# A nanobody against a DUF4242 domain, edit by edit

The nanobody covered a helical stretch of a DUF4242 domain-containing protein from a Dehalococcoidia bacterium, along with an arginine in a nearby loop. That surface was acidic at one end, with hydrophobic and basic side chains toward the other.

Target sequence: MGLYKVRRVVGELAQDEVDAAALRSIWCLSDYPNVTWHHSMWDKEAGELICLYEAPNEEIIREHAEAARLPCDEVREVSFIDPQEYLHG

Starting nanobody: EVQLLESGGGLVQPGGSLRLSCAASGRTSSIFAMGWFRQAPGKGREFVATIFPIGDTTYYGDSVKGRFTISRDNSKNTAYLQMNSLRAEDTAVYYCAADDRGATSFTAPEEYNYWGQGTQVTVSS

Folding the sequences together gives this model.
């Protein structure tokens, strides 16, 4: 299991197209029980989505992308840094 | 392989309400989205509302937001459109639509591959 950053070159999208992409991703995840979608960032000016997934390997992320008809331009294993872990009361 | 049957259209006064139903039959477990479009004379099909079985997530066209509510009854494979505060500009033939392929844009009529026959809604003073 690892945490992966997925870069998707999507070009110019309307909000409903991004929402549809998100719903397709969830719809297809029922076939991939070891894959969890965490968050995505939409860079509108660059025409890109940066998606954060937890998965066993890169290959299963690419399989999910193909099933959901989502671009899958780069997949890289990453680590998450949460500022809250450094803040104490 | 999905069939859609609309009902509930009719004549109503401005400010009134109407509830449309869309009964789906056939391979209904494969439906990704169900929605409503409307077509006034001389115009194209306008997006009204859609509902996704995933979380019963709903979206509305700007002209109906706050007045119309789309909902679903899973046990009957039926979508409903509750239309409140009706106006003359809501007069149209309302079409139920469904998609089983994973639409890339749910406001575009061409992304839906199943359509009902339409039901007339007339709002007249």
């Amino acid at each position: 299991m690892g945490l992966y950053k997925v870069r998707r070159v999507v070009g110019e999208l309307a909000q409903d197209e991004v929402d549809a992409a998100a719903l397709r991703s969830i719809w297809c995840l029922s076939d991939y029980p070891n894959v969890t979608w965490h968050h995505s960032m939409w860079d509108k000016e660059a025409g890109e989505l940066i998606c954060l997934y937890e998965a066993p390997n890169e290959e299963i992320i690419r399989e999910h992308a193909e099933a959901a008809r989502l671009p899958c331009d780069e997949v890289r294993e990453v680590s998450f840094i949460d500022p809250q872990e450094y803040l104490h009361g | 392989e999905v069939q859609l049957l609309e009902s509930g259209g009719g004549l109503v006064q401005p400010g009134g309400s109407l509830r449309l139903s869309c009964a789906a039959s056939g391979r209904t477990s494969s439906i990704f989205a169900m929605g409503w479009f409307r077509q006034a004379p001389g115009k194209g099909r306008e997006f009204v509302a859609t509902i996704f079985p995933i979380g019963d997530t709903t979206y509305y066209g700007d002209s109906v937001k706050g007045r119309f509510t789309i909902s679903r009854d899973n046990s009957k494979n039926t979508a409903y459109l509750q239309m409140n505060s009706l106006r003359a500009e809501d007069t149209a033939v309302y079409y139920c639509a469904a998609d089983d392929r994973g639409a890339t844009s749910f406001t575009a009529p061409e992304e839906y591959n199943y359509w009902g026959q339409g039901t007339q809604v007339t709002v007249s003073s």

Both the structures and the binding outcomes here came from computer prediction, with nothing measured. Numbering runs sequentially along each chain, without an antibody scheme.

At the start, the binder's Phe32 (CDR1), Phe52 and Ile54 (both CDR2) gathered around the target's Leu23, while Tyr59 (CDR2) rested on target Asp19. CDR3 stretched from the target's Asp16 to its Arg24 and Arg69. Every edit was to the binder, and each mutant was built from and compared with the best design so far, the incumbent.

## CDR1 at Leu23, Arg24 and Trp27

In terms of predicted binding, F32Y was a large step backward from the starting design. Phe32 had nestled against the target's Leu23, Arg24 and Trp27, and with tyrosine there the binder could not be placed reliably. Tyrosine adds only a hydroxyl, so the site may have lacked room or a polar partner for it.

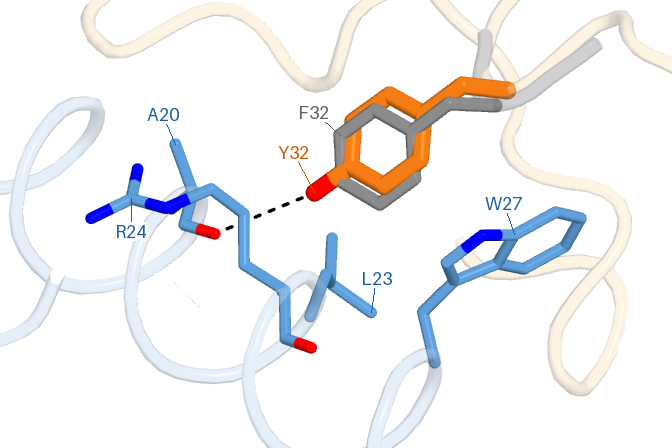
F32Y beside target Ala20, Leu23, Arg24 and Trp27, with the old side chain gray, the new one orange and target residues blue. In every panel, a dashed line is a polar contact in that particular model; a bond that most other predictions lack is treated as absent in the text.

With F32L in place, predicted binding fell sharply, again without a dependable pose. Leucine is hydrophobic but smaller and not flat. Together with the tyrosine result, this suggested that the site suited the particular shape of a phenyl ring, which can lie against both tryptophan and arginine.

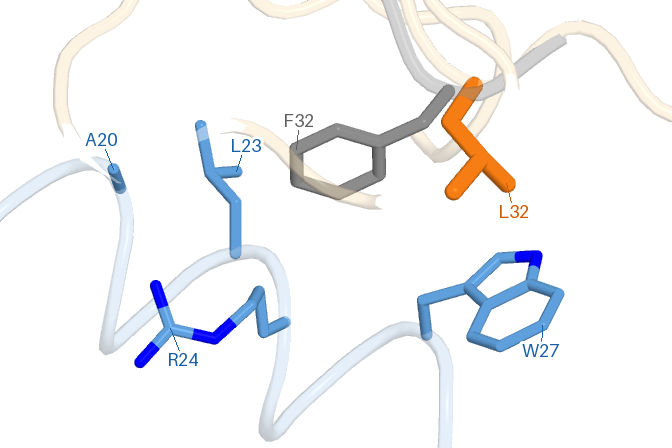
F32L among target Ala20, Leu23, Arg24 and Trp27.

## CDR2 and CDR3 along the helix

In the mutant combining F52V with T107R, predicted recognition of the target was better. Val52 still packed against target Leu23. In CDR3, Thr107 had hydrogen-bonded to target Asp16, and Arg107 made a salt bridge there instead. The binder's Ser105 lost its bond to Asp16, Phe106 traded Asp16 for Leu23, and Tyr59 gained contact with Asp16. Charge pairing was a plausible cause, though neither edit was tested alone. Both were carried into the new incumbent.

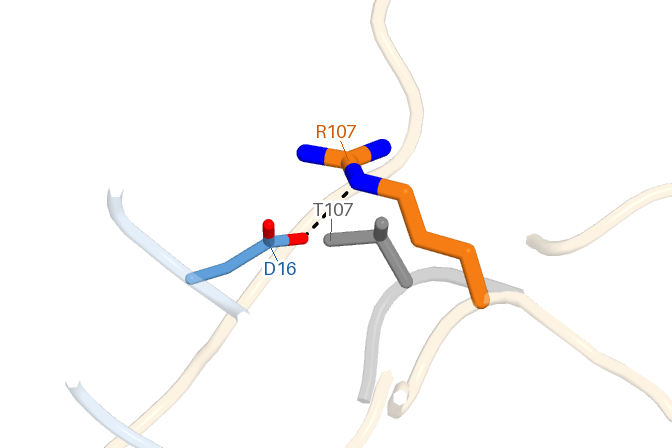
T107R next to target Asp16.

In the model, I54Y appeared to leave the binder much worse at binding. Ile54 had fitted against the target's Leu23, Ile26 and Trp27, whereas the mutant had no convincing placement. A long, rigid ring with a polar tip was probably too much for that hydrophobic patch.

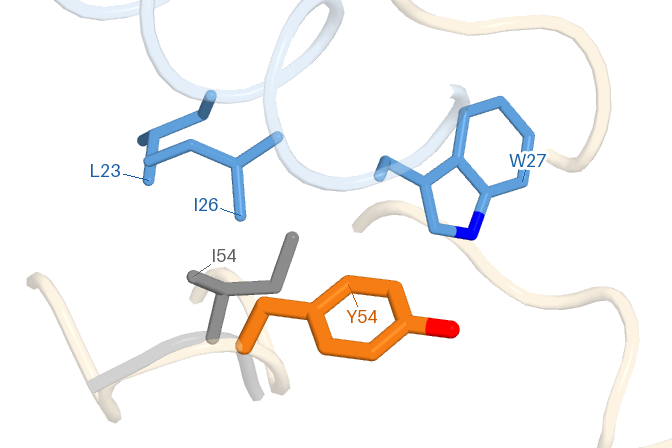
I54Y with target Leu23, Ile26 and Trp27.

Taken together, F32E, V52F and S105H were a major predicted setback, and the binder shifted on the target. Glu32 gave up the phenyl ring's contacts for a salt bridge with target Arg69, while Phe52 left Leu23 and only grazed Arg24. His105 in CDR3 reached the target's Glu12, Leu13 and Glu17, but the binder's Ile54 came off Leu23 and Ile26. The new polar contacts apparently could not replace the lost hydrophobic packing.

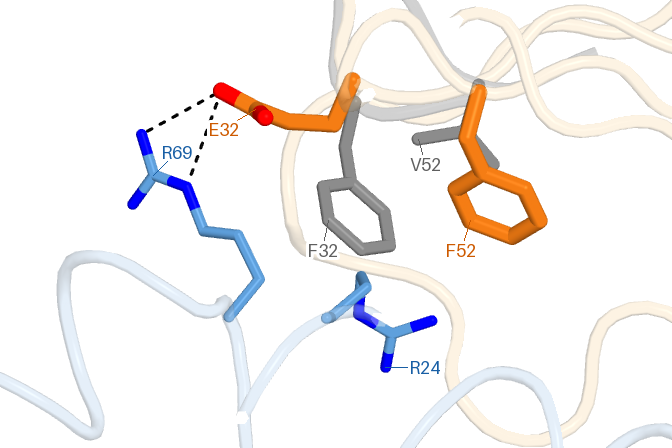
F32E and V52F in superposed binders, with target Arg24 and Arg69.

With G102P and R107T in CDR3, computed binding dropped steeply and no trustworthy complex emerged. Gly102 had made a backbone hydrogen bond to target Arg69, and proline both restricts the backbone and lacks an amide hydrogen. Threonine also removed the charge facing target Asp16, but the starting design had docked with it, making proline the likelier problem.

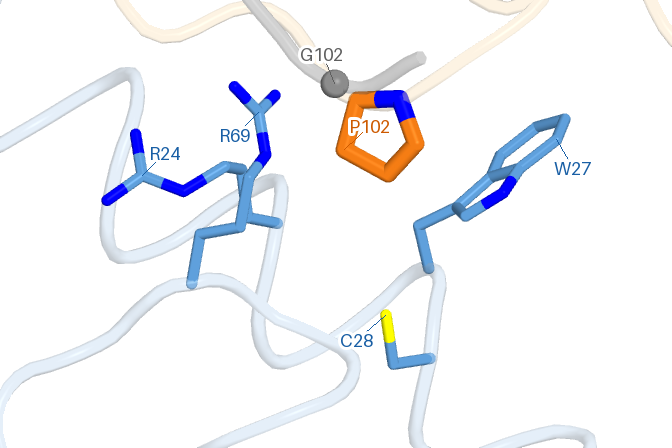
G102P near target Arg24, Trp27, Cys28 and Arg69.

The V52Y mutant was predicted to recognize the target far more poorly. Tyr52 touched target Leu23 as valine had, but the binder's Phe106 slid from Ala20 and Leu23 toward Asp16, and Tyr59 lost Asp16. Phenylalanine had been accommodated here earlier, so the hydroxyl was a more likely liability than the ring itself.

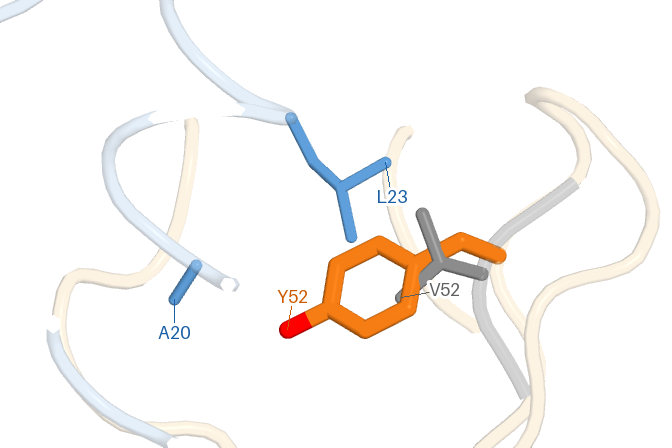
V52Y beside target Ala20 and Leu23.

## Around Arg24 and Arg69

T104Y appeared, in the model, to make the nanobody a better binder. Thr104 in CDR3 had only brushed the target's Glu17, Ala20, Arg24 and Arg69. The longer tyrosine packed against Arg69 and hydrogen-bonded to it, and the binder's Ser105 regained its bond to Asp16. Reaching the arginine probably made an underused position productive. Tyr104 joined Val52 and Arg107 in the incumbent.

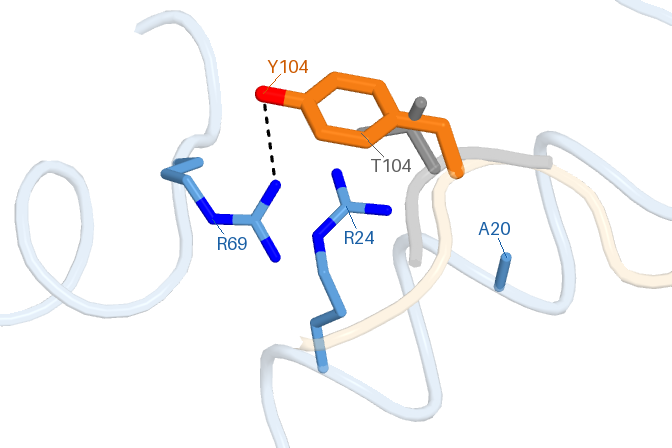
T104Y with target Ala20, Arg24 and Arg69.

For predicted binding, F32P, Y59R and Y104N amounted to a large step down, with no reliable pose. They removed the ring on the target's Leu23, Arg24 and Trp27, the tyrosine now hydrogen-bonded to Asp19, and the tyrosine on Arg69. Given the earlier single edits, losing Phe32 might have been enough, so little could be learned about the other two.

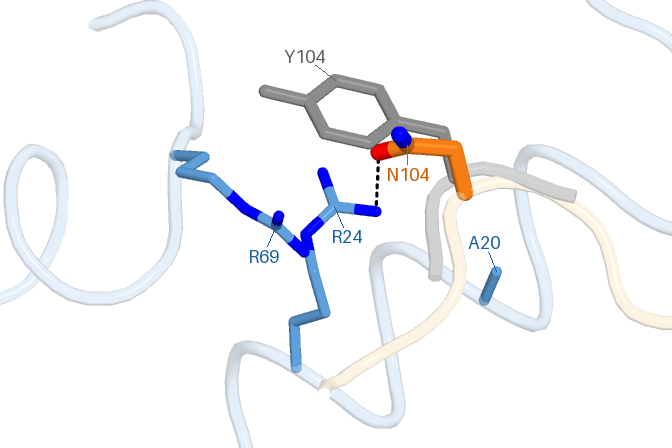
Y104N near target Ala20, Arg24 and Arg69.

With F32N, R101K and S105D, expected binding fell heavily and the binder's position became uncertain. Asparagine put a small polar group where Phe32 had packed. Asp105 brought negative charge to where serine had bonded with target Asp16, inviting repulsion. Lys101 in CDR3 looked milder, since it kept the charge and Arg101 had held target Arg69 through a backbone hydrogen bond.

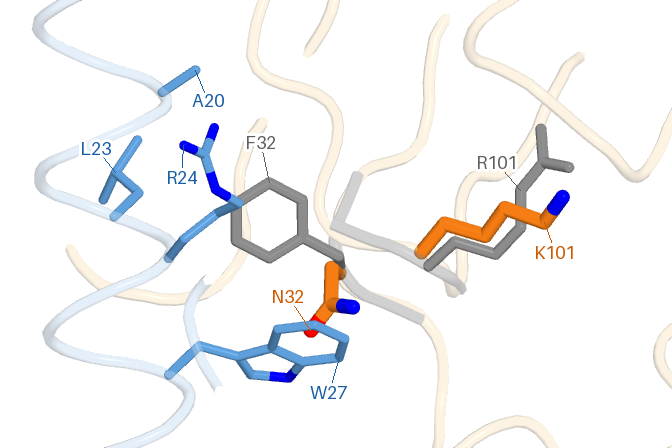
F32N and R101K superposed on the earlier design's pose, with target Ala20, Leu23, Arg24 and Trp27.

In the mutant carrying M34I, Y104T and R107T, modelled recognition was poorer. Position 34 in CDR1 made no consistent target contact with either side chain. The two threonines only skimmed the target, giving up the hydrogen bond and packing at Arg69 and the salt bridge at Asp16. Those losses could account for the decline, though an internal effect of Ile34 remained possible.

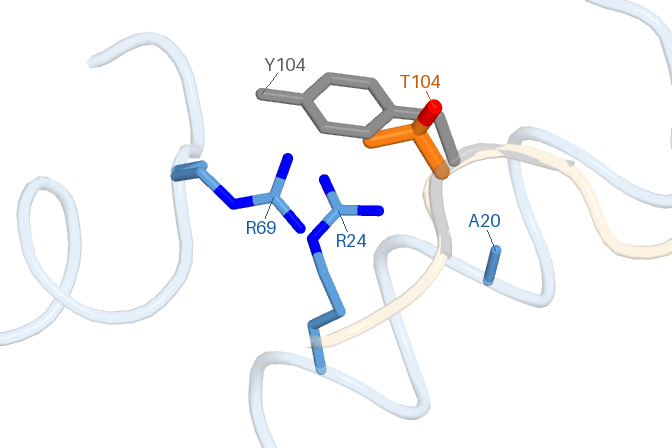
Y104T alongside target Ala20, Arg24 and Arg69.

The model suggested that P53S, Y104T and R107S left the binder worse at binding. Position 53 in CDR2 had no lasting target contact before or after. Thr104 again lost the hold on target Arg69, Ser107 hardly reached Asp16, and Ser105's bond to Asp16 disappeared too. As in the previous mutant, short hydroxyl side chains seemed poor substitutes at these two sites.

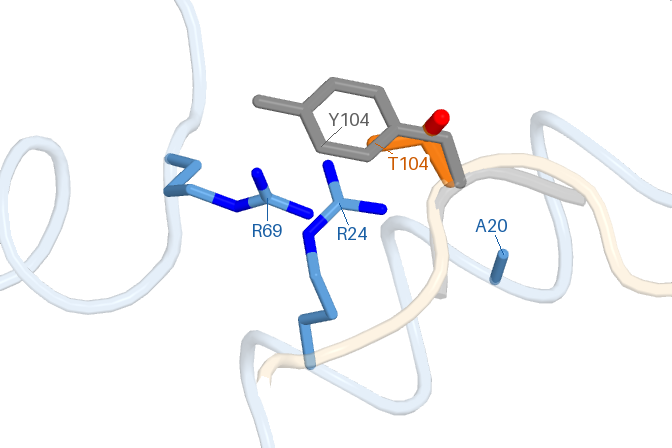
Y104T facing target Ala20, Arg24 and Arg69.

## CDR2 and its neighboring loops

In terms of computed binding, I54E with Y59V was a step backward. Glu54 stayed against the target's Ile26 and Trp27 but lost Leu23, which the binder's Thr57 now touched. Val59 gave up the packing and hydrogen bond at target Asp19 and merely grazed Asp16. Either the charge on a hydrophobic patch or the missing tyrosine could have been responsible.

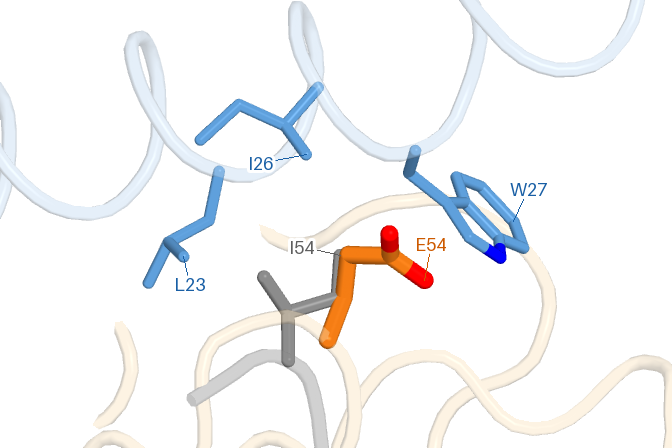
I54E beside target Leu23, Ile26 and Trp27.

With Y59L, D100V and S105G in place, predicted binding dropped a long way, leaving no credible pose. Leucine could not reproduce Tyr59's hydrogen bond to target Asp19, nor glycine Ser105's side-chain bond to Asp16. Asp100 had scarcely touched target Trp27, but it may have helped to shape CDR3. The separate effects could not be untangled.

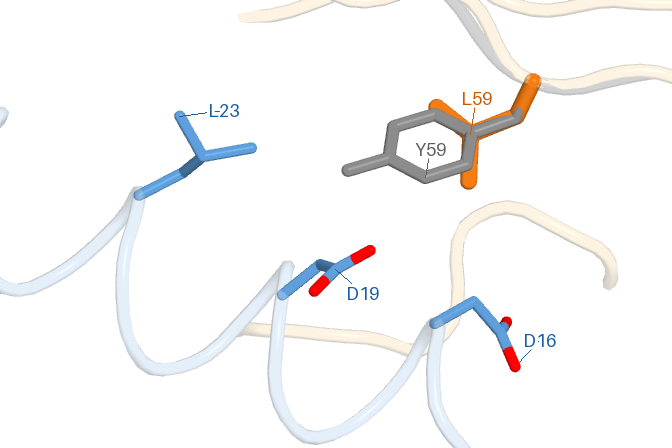
Y59L superposed on the earlier design's pose, with target Asp16, Asp19 and Leu23.

In the I54V mutant, predicted recognition was poorer. Valine kept contact with the target's Leu23, Ile26 and Trp27, and the binder's Thr57 gained contact with Leu23, so the contacts did not explain the decline. With one carbon fewer, valine may have filled the patch less well in this particular background.

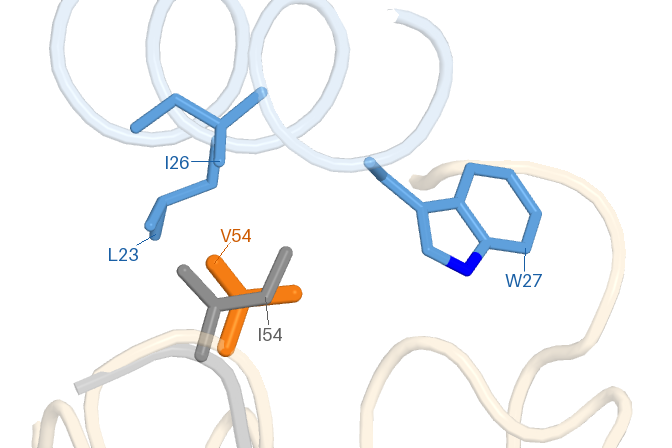
I54V against target Leu23, Ile26 and Trp27.

In the model, G102T and A103W appeared to make binding much worse, and the complex was not confidently resolved. Gly102 and Ala103 had made backbone hydrogen bonds to the target's Arg69 and Arg24, respectively. That close approach probably left little space for a branched threonine or a bulky indole.

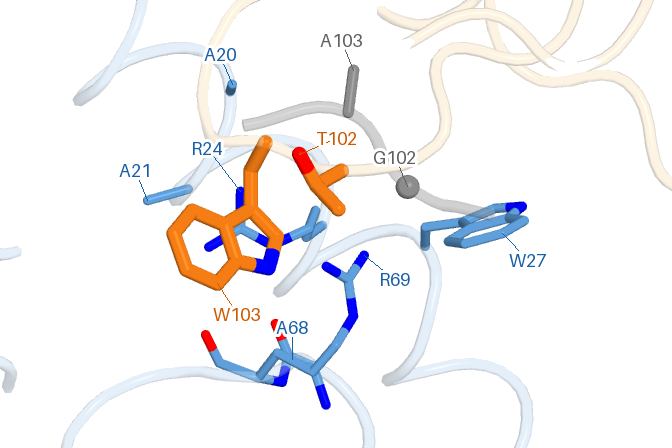
A103W and G102T superposed on the earlier design's pose, with target Ala20, Ala21, Arg24, Trp27, Ala68 and Arg69.

For predicted binding, S30N, I54L and R101K were neither a clear gain nor a loss. Asn30 in CDR1 grazed target Trp27 as serine had, Leu54 covered the same residues as isoleucine, and Lys101 kept the backbone bond to target Arg69. The binder's Phe106 added a backbone bond to Asp16. These conservative swaps seemed tolerated as a group, but the incumbent stayed.

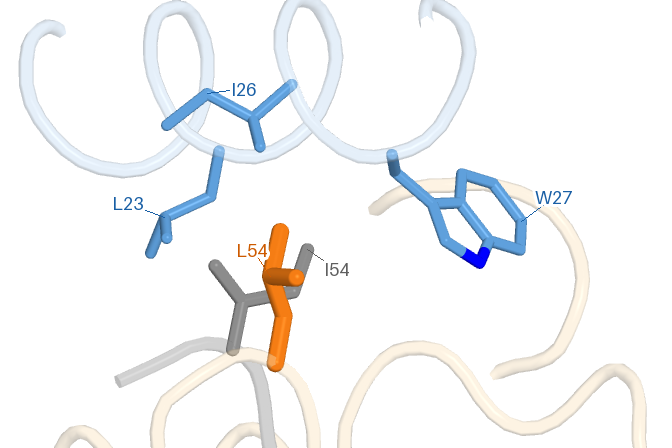
I54L with target Leu23, Ile26 and Trp27.

With S30L, G102N and F106L, modelled binding fell markedly and no dependable arrangement was found. Ser30 had been peripheral, but Gly102 had bonded to target Arg69 and Phe106 had covered Ala20 and Leu23. Crowding at 102 would fit the other replacements there, although each came with further edits, and losing the ring at 106 may also have mattered.

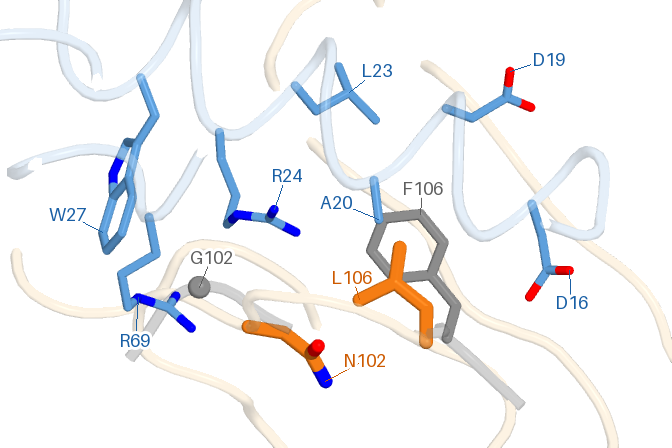
G102N and F106L superposed on the earlier design's pose, with target Asp16, Asp19, Ala20, Leu23, Arg24, Trp27 and Arg69.

In the mutant with V52F, I54V and Y104D, predicted recognition was better. Where Tyr104 had engaged only target Arg69, Asp104 formed salt bridges with both Arg24 and Arg69. Phe52 and Val54 kept their predecessors' hydrophobic contacts, and Thr57 joined them on Leu23. The binder's Arg101 and Ser105 lost their hydrogen bonds, and Phe106 moved from Ala20 toward Asp16. Since I54V alone had been unfavorable, the charge pairing may have outweighed it, or the larger Phe52 may have complemented it. All three edits were kept, with none individually shown to be the cause.

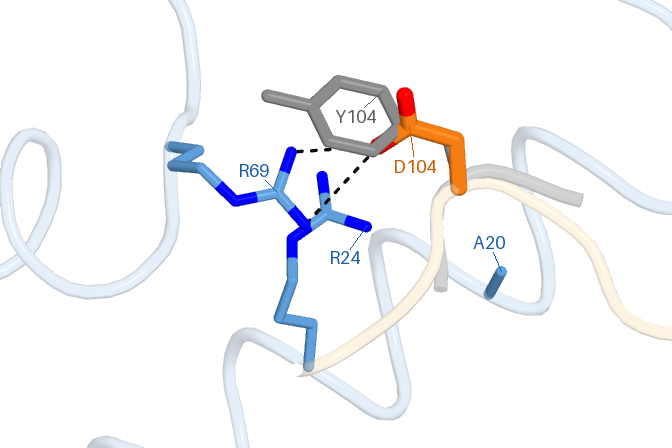
Y104D with target Ala20, Arg24 and Arg69.

## The whole interface

That mutant was the best overall, with a confidently modelled interface and far better predicted binding than the start. Its net edits were I54V, T104D and T107R, with position 52 back at phenylalanine.

Final nanobody: EVQLLESGGGLVQPGGSLRLSCAASGRTSSIFAMGWFRQAPGKGREFVATIFPVGDTTYYGDSVKGRFTISRDNSKNTAYLQMNSLRAEDTAVYYCAADDRGADSFRAPEEYNYWGQGTQVTVSS

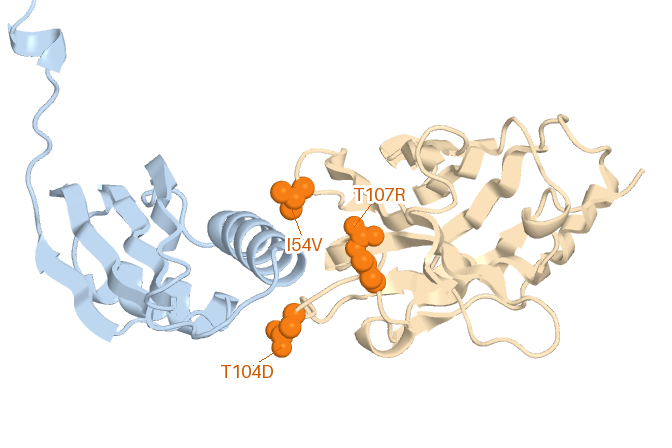
The final complex, with the target pale blue, the binder pale orange and side chains that differ from the start as orange spheres.

The predictions favored hydrophobic cover for the target's Leu23, Ile26 and Trp27. That meant phenylalanine at binder position 32, phenylalanine or valine at 52, and an aliphatic residue at 54, where the preferred size seemed to depend on the other edits. Tyrosine was strongly disfavored at all three, as was leucine at 32.

Around that patch, they favored complementary polar groups: Arg107 against target Asp16, Tyr59 on Asp19, and a residue at 104 able to engage Arg69, with the best design's aspartate also reaching Arg24. Small residues at 102 and 103 and the ring at 106 looked worth keeping, though that evidence came from combined edits. The things to avoid, by these predictions, were bulk where CDR3 passed the target's arginines, short neutral side chains at 104 and 107, and polar contacts bought at the expense of packing on Leu23.